A binder for this site on beta-galactosidase from Succinivibrionaceae faces a mixed chemical problem. It must cover aromatic side chains, which favor nonpolar company, while accommodating the acidic and basic groups among them, which are costly to bury without a partner.

The target sequence: MKVFEWIPNKSIGDLVFNMTREDARKAMGNATYTPWFKGRSDIYRDYSMRLDYDENGLLESVEFLGMEKGFFEVWYNGKLIYPKYEKHFFNIFDKSKFTPDETAASSYQCNELNIAVIWDKDNGPSCLVAREHYWDEADEMLKEHSLLRQLSFKLKPGMTREETREILKEKSDKLMVRGRGDIYSRYLLVIFDENDRMVSTKFDFDSM

The starting minibinder, 75 residues long: MRVVVYLDFDPINRNGSSLARKRELAVDTYFAVEEHGDDPEAIRRYLEREGYDGARVKKVGDDIRVYFYVSDVLR

Every structure and outcome here came from computational prediction, and none from an experiment.

The starting binder laid its first helix across the site, from target F37 and D52 to L189 and F205, while its C-terminal region covered target W36 and I43. Each candidate was built on, and compared with, the best design so far, called the reference. Substituted positions always belong to the binder, and the residues they touch to the target.

## Candidate 1

We begin with G to S at position 16 and E to Q at position 50. The glycine had only grazed target M141, and the glutamate K38.

Predicted binding was essentially unchanged, so the reference stayed. S16 made a hydrogen bond to target E137, which perhaps only repaid the cost of displacing water.

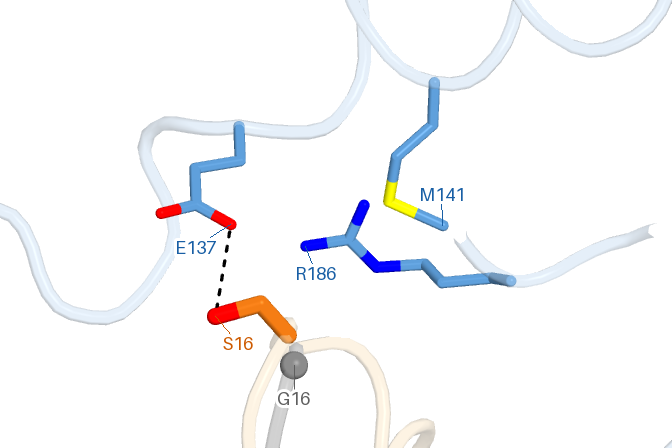
G to S at position 16, with the old residue gray, the new one orange, and target E137, M141 and R186 blue. These views use one predicted model apiece and draw its polar contacts as dashes; the text goes by what most predictions agree on, which may be fewer bonds.

## Candidate 2

Next came I to Y at loop position 12 and R to M at position 23, in the first helix. I12 had brushed target D101, Y108 and Q109, while R23 lay against R186 and F205.

The candidate underperformed in silico. It could not be placed reliably on the target, so no contacts explain the loss.

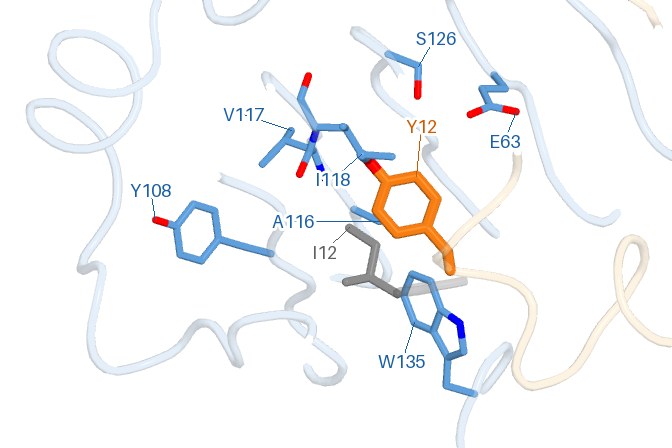
I to Y at position 12, with target Y108, A116, I118 and W135.

## Candidate 3

The first helix received L to M at position 19 and R to N at position 21. L19 had no consistent partner, whereas R21 rested on target F37, hydrogen-bonded to S41 and formed a salt bridge with D52.

This was predicted to weaken binding greatly. No dependable pose emerged, but a short, neutral asparagine probably could not span arginine's partners.

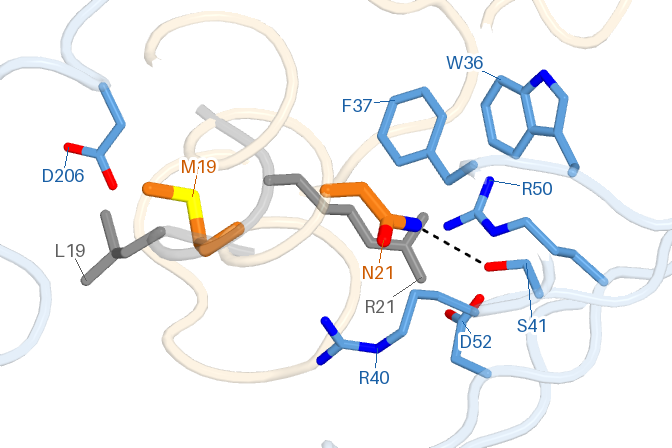
R to N at position 21 and L to M at position 19, with target F37, S41 and D52.

## Candidate 4

Here the substitutions were D to L at position 8, L to V at position 19 and V to A at position 70. D8 had skimmed target N123, L19 lacked a regular contact, and V70 leaned on W36.

The result was inferior by the score, and its placement uncertain. Alanine may have covered target W36 less well, though the other changes could also be responsible.

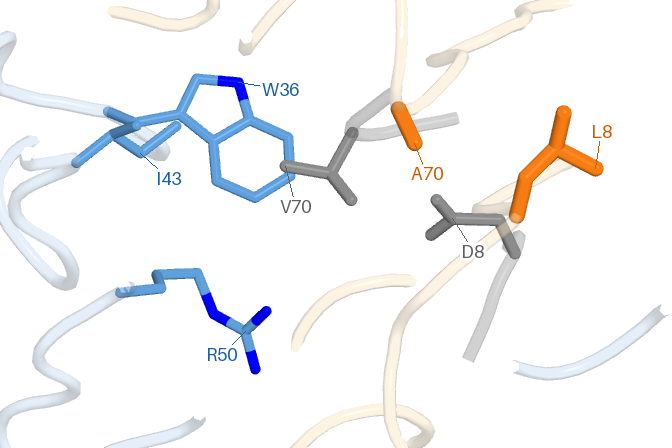
V to A at position 70 and D to L at position 8, with target W36, I43 and R50.

## Candidate 5

This candidate combined L to S at position 7, in the first strand, with R to G at position 21. Both old side chains had touched target F37, and R21 also held S41 and D52.

It underperformed severely in silico. Without a trustworthy pose, we can only infer that stripping the cover from F37 and removing those polar bonds was costly.

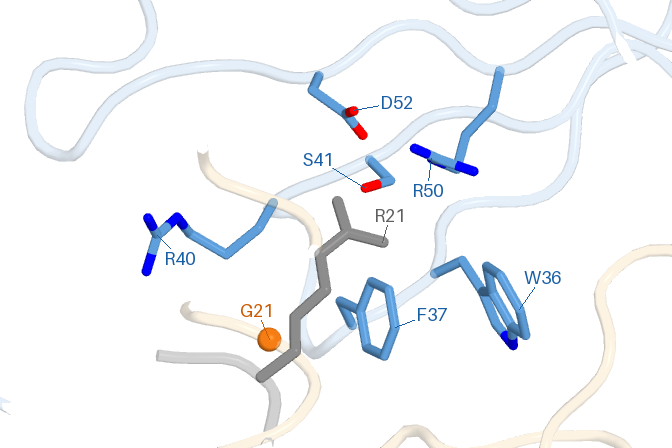
R to G at position 21, with target F37, S41 and D52.

## Candidate 6

L to V at position 19 returned, now with R to D at position 23. Only the arginine had steady partners, target R186 and F205.

The pair was predicted to impair binding, and the pose was unresolved. Aspartate may be too short and polar to lie against F205 as arginine's long stem had.

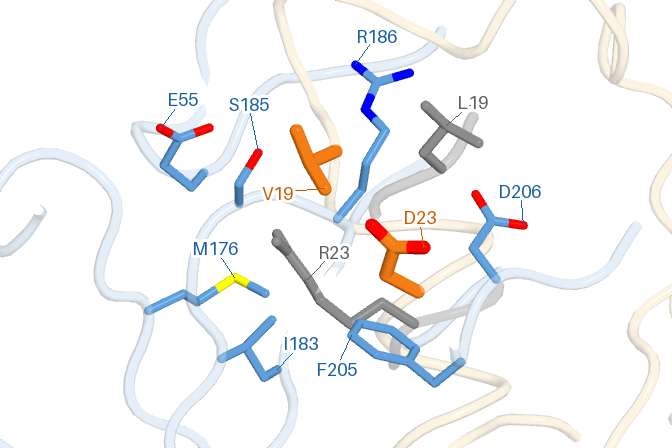
R to D at position 23 and L to V at position 19, with target I183, R186 and F205.

## Candidate 7

Still on the starting design, the changes were F to E at position 9, R to F at position 23 and F to Y at position 68. F9 had contacted target E63, R23 met R186 and F205, and F68, in the third strand, covered W36 and F37.

This candidate was far superior by the score and became the reference. F23 nestled against target R186, Y187, L188, L189 and D204. Y68 kept its aromatic partners and added a hydrogen bond to the F37 backbone, while E9 made no lasting contact. Broader packing and the new bond plausibly helped, but neither was tested alone.

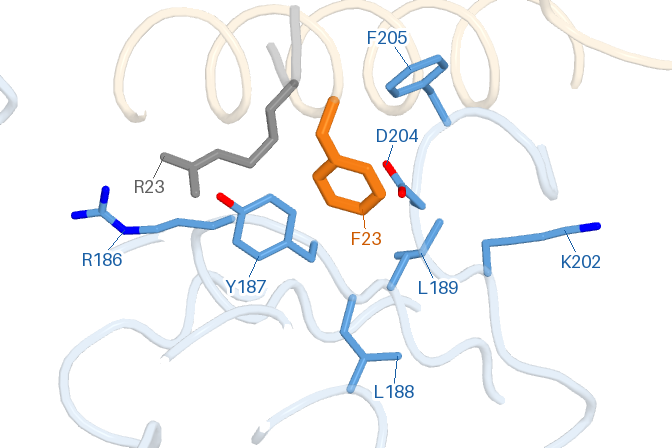
R to F at position 23, with target R186, Y187, L188, L189 and D204.

## Candidate 8

The loops received D to S at position 8, R to K at position 14 and R to G at position 75. The old residues had scarcely reached target R50, T103 and R45, respectively.

The candidate roughly tied in silico and was set aside. Its new residues made faint contact at most, suggesting that little had been at stake.

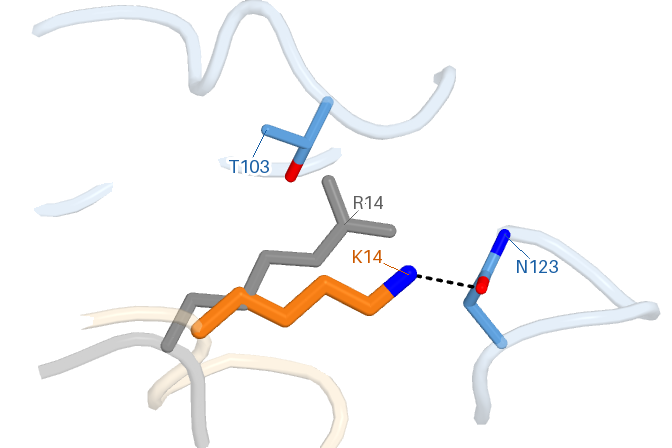
R to K at position 14, with target T103 and N123.

## Candidate 9

Now consider K to L at position 22, D to I at position 28 and L to V at position 74. K22 had rested on target F205, D28 formed salt bridges with K38 and R178, and L74 touched I43, R45 and L65.

Binding was predicted to weaken sharply. The binder shifted, leaving L22 and I28 with only glancing contacts and V74 against target T34 and R45. Lost charge pairing and valine's shorter reach may both have contributed.

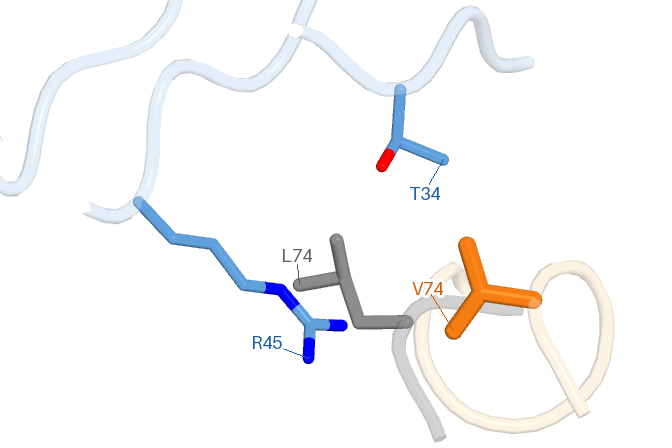
L to V at position 74, with target T34 and R45 and the old binder overlaid on the new pose.

## Candidate 10

The first helix took S to K at position 17 and F to E at position 31. The serine had lightly touched target E60 and M141, and the phenylalanine lay against R178 and L189.

The pair was predicted to improve binding and was carried forward into a new reference. K17 formed salt bridges with target E60 and E137 and ran along Y134, A138 and M141, although it approached the positive R131. E31 met target M176 and V177, hydrogen-bonding to the latter's backbone. Lysine's nonpolar stem and charged tip seem suited to that mixed patch, but the credit cannot be divided.

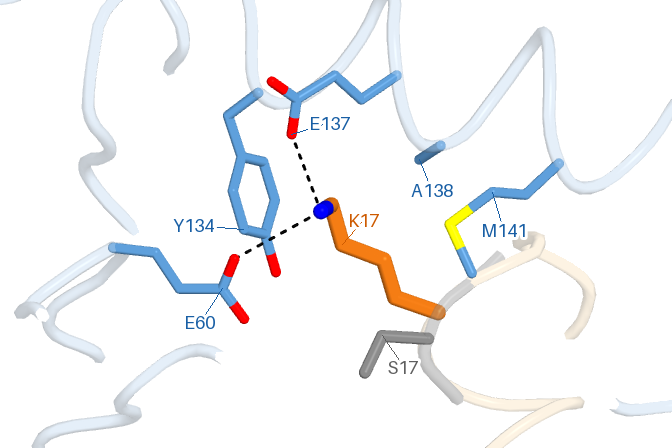
S to K at position 17, with target E60, Y134, E137, A138 and M141.

## Candidate 11

Next were P to Y at position 11, R to W at position 21 and F to M at position 23. P11 had touched target E63, A116, I118 and L128. R21 engaged F37, R40, S41 and D52, and F23 filled the patch around Y187.

By the score, little changed, and the reference stood. Y11 met target L65, W21 spread over arginine's former partners and W36, and M23 touched R186, Y187 and D204. Tryptophan's broad ring may have compensated for the lost polar bonds, as asparagine and glycine apparently could not.

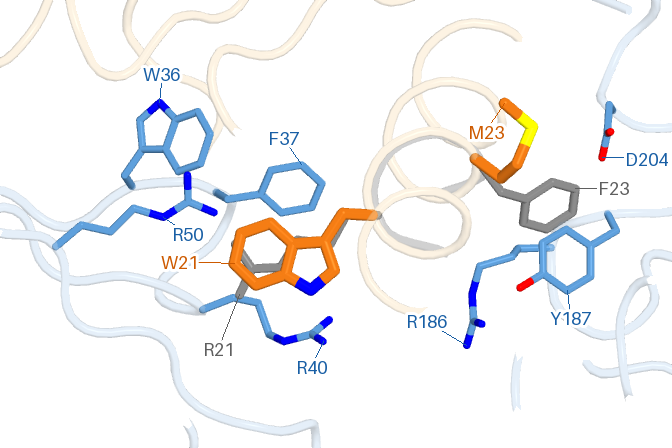
R to W at position 21 and F to M at position 23, with target W36, F37, R186 and Y187.

## Candidate 12

This candidate carried N to D at position 15 and R to K at position 75. N15 had leaned on target W135, and the backbone of R75 hydrogen-bonded to R45.

It underperformed in silico. Both interactions survived, so they do not explain why, though binder V70 lost touch with target I43 and R50. A charge beside W135 may have been unwelcome.

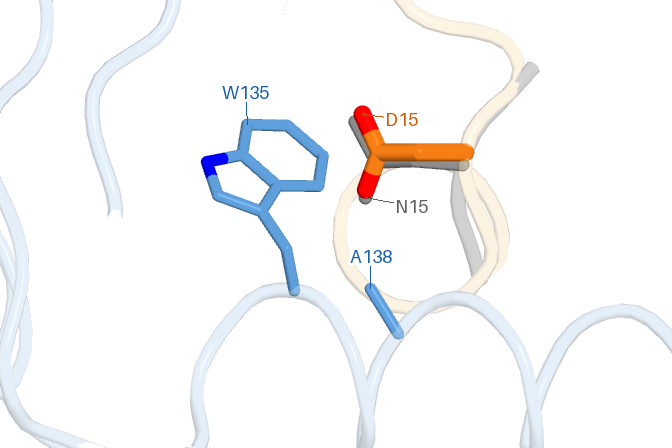
N to D at position 15, with target W135 and A138.

## Candidate 13

E to Q at position 24 came with V to M at position 70. E24 had touched target F37 and paired with K38 and R40, while V70 sat among W36, I43 and R50.

These substitutions were predicted to impair binding. Q24 retained F37 but lost the salt bridges, and M70 added target L65 to valine's partners. The missing negative charge is the likelier cause.

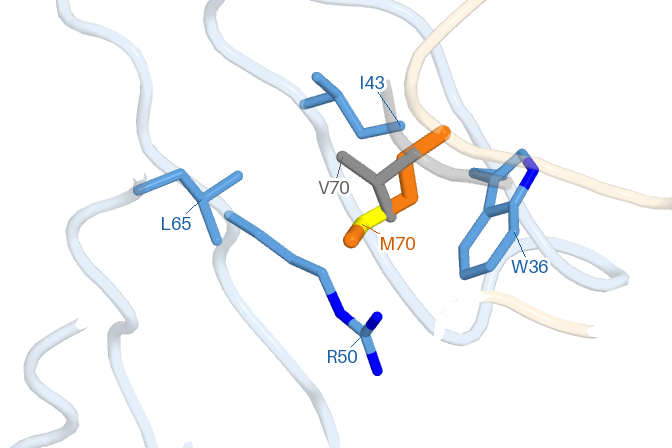
V to M at position 70, with target W36, I43, R50 and L65.

## Candidate 14

One loop received E to A at position 9 and N to F at position 15. E9 had just reached target E63, and N15 rested on W135.

Predicted binding held about level, and neither change was kept. A9 grazed target R50 and F15 settled against L142, while binder R21 lost its salt bridge to D52. Gains and losses may have cancelled.

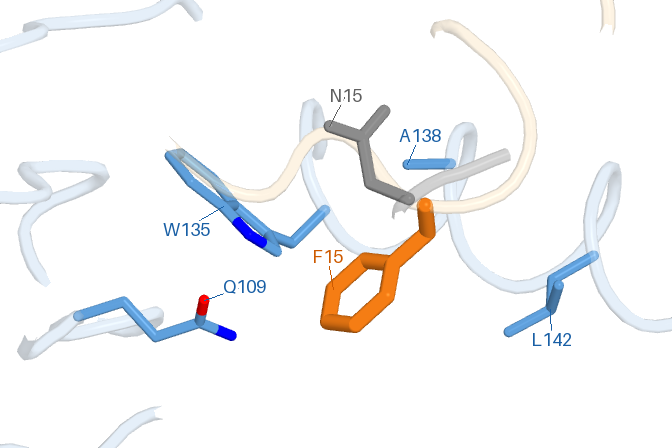
N to F at position 15, with target W135, A138 and L142.

## Candidate 15

Then came Y to V at position 68 and V to L at position 70. Y68 had covered target W36 and F37 and bonded to the F37 backbone, while V70 touched W36, I43 and R50.

The candidate was far inferior by the score. V68 kept only W36, and L70 lost R50. Valine has neither ring nor hydroxyl, so losing hold of F37 probably mattered, although the leucine may share the blame.

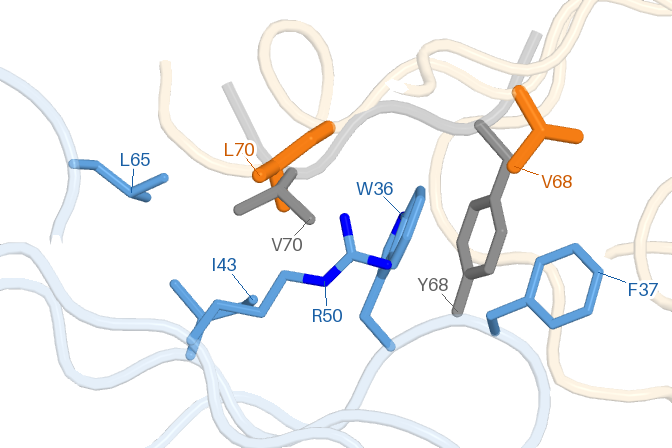
V to L at position 70 and Y to V at position 68, with target W36, F37, I43 and R50.

## Candidate 16

The substitutions here were L to R at position 19 and E to K at position 24. In this reference, L19 lay against target H145 and Y187, and E24 paired with K38 and R40.

They were predicted to weaken binding. R19 kept leucine's partners and gained a salt bridge to target D204, but K24 put a positive charge beside K38. Trading attraction for repulsion there likely outweighed the gain.

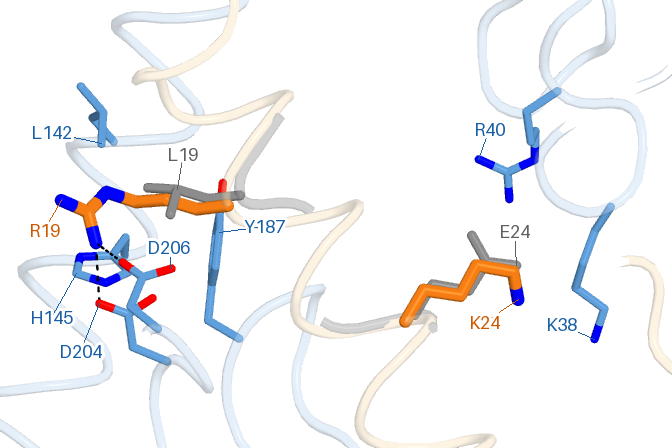
L to R at position 19 and E to K at position 24, with target K38, R40, H145, Y187 and D204.

## Candidate 17

Neighboring loop residues changed, P to A at position 11 and I to K at position 12. The proline had contacted target E63, A116, I118 and L128, and the isoleucine D101, Q109 and W135.

The candidate performed comparably in silico and was not adopted. Both new residues hardly touched the target, but binder E9 paired with target R50 and binder Y46 hydrogen-bonded to target R178, possibly making up the difference.

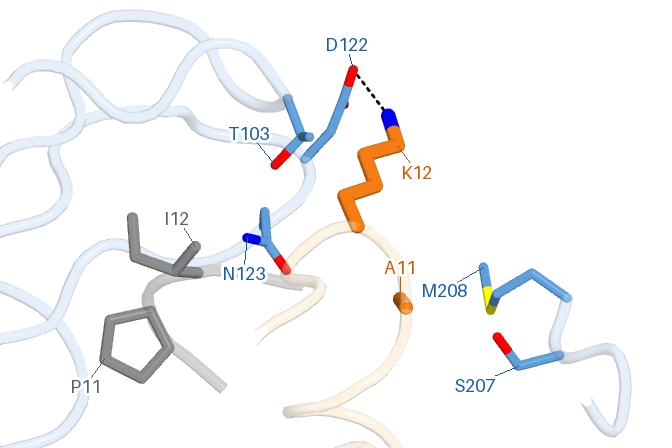
I to K at position 12 and P to A at position 11, with target T103 and N123 and the old binder overlaid on the new pose.

## Candidate 18

This candidate joined L to Y at position 7, K to M at position 17 and L to Q at position 19. L7 had touched target W36 and F37, K17 bridged E60 and E137, and L19 met H145 and Y187.

It underperformed the reference in silico. Y7 kept the aromatic contacts, but M17 lost the salt bridges and Q19 only brushed Y187, which points toward the helix substitutions as the cause.

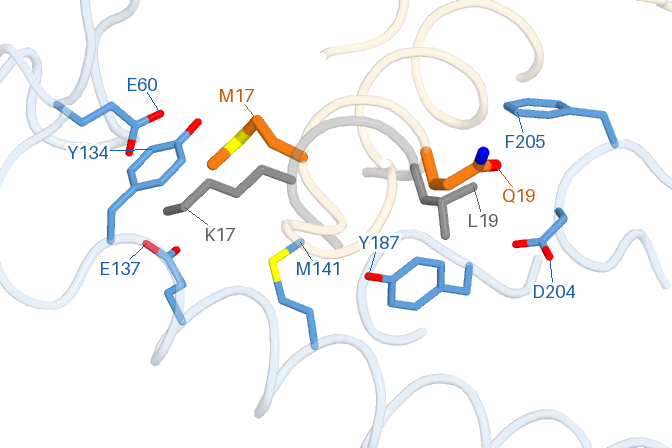
K to M at position 17 and L to Q at position 19, with target E60, E137, M141 and Y187.

## The overall picture

The best design was candidate 10, far superior to the start by the score. It carried E9, F23 and Y68 from candidate 7, together with K17 and E31.

Its sequence: MRVVVYLDEDPINRNGKSLARKFELAVDTYEAVEEHGDDPEAIRRYLEREGYDGARVKKVGDDIRVYYYVSDVLR

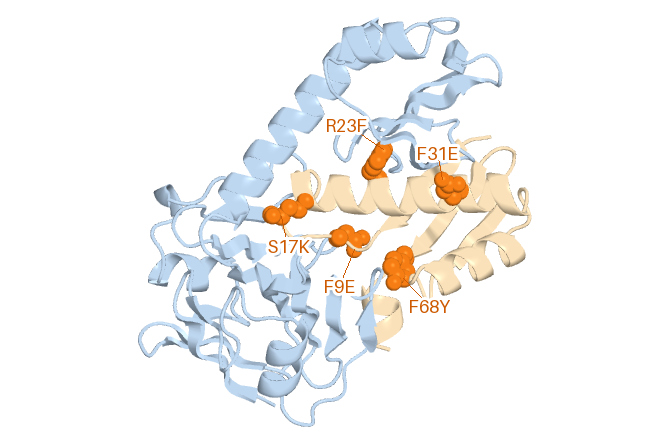
The final complex, with the target pale blue, the binder pale orange and side chains that differ from the start as orange spheres.

What, then, does this target want? Since substitutions always came in groups, each preference is an inference. Around target W36 and F37, the predictions favor generous cover from binder L7, V70 and Y68, whose hydroxyl also reaches the target backbone. They favor a large side chain at position 21, either arginine or, in one combination, tryptophan. At position 23 they favor a hydrophobe against the target's R186 to L189 stretch, with phenylalanine better supported than methionine, and they support keeping leucine at positions 19 and 74.

The predictions also favor locally matched charges: lysine at position 17 for target E60 and E137, and acids at positions 24 and 28 for the basic patch around target K38. Binder E31 can engage the backbone of target V177. Loop positions were often more forgiving. The changes to avoid, on this computed evidence, are small residues at positions 21 and 68, aspartate at position 23, and loss of the complementary charges at positions 17, 24 and 28.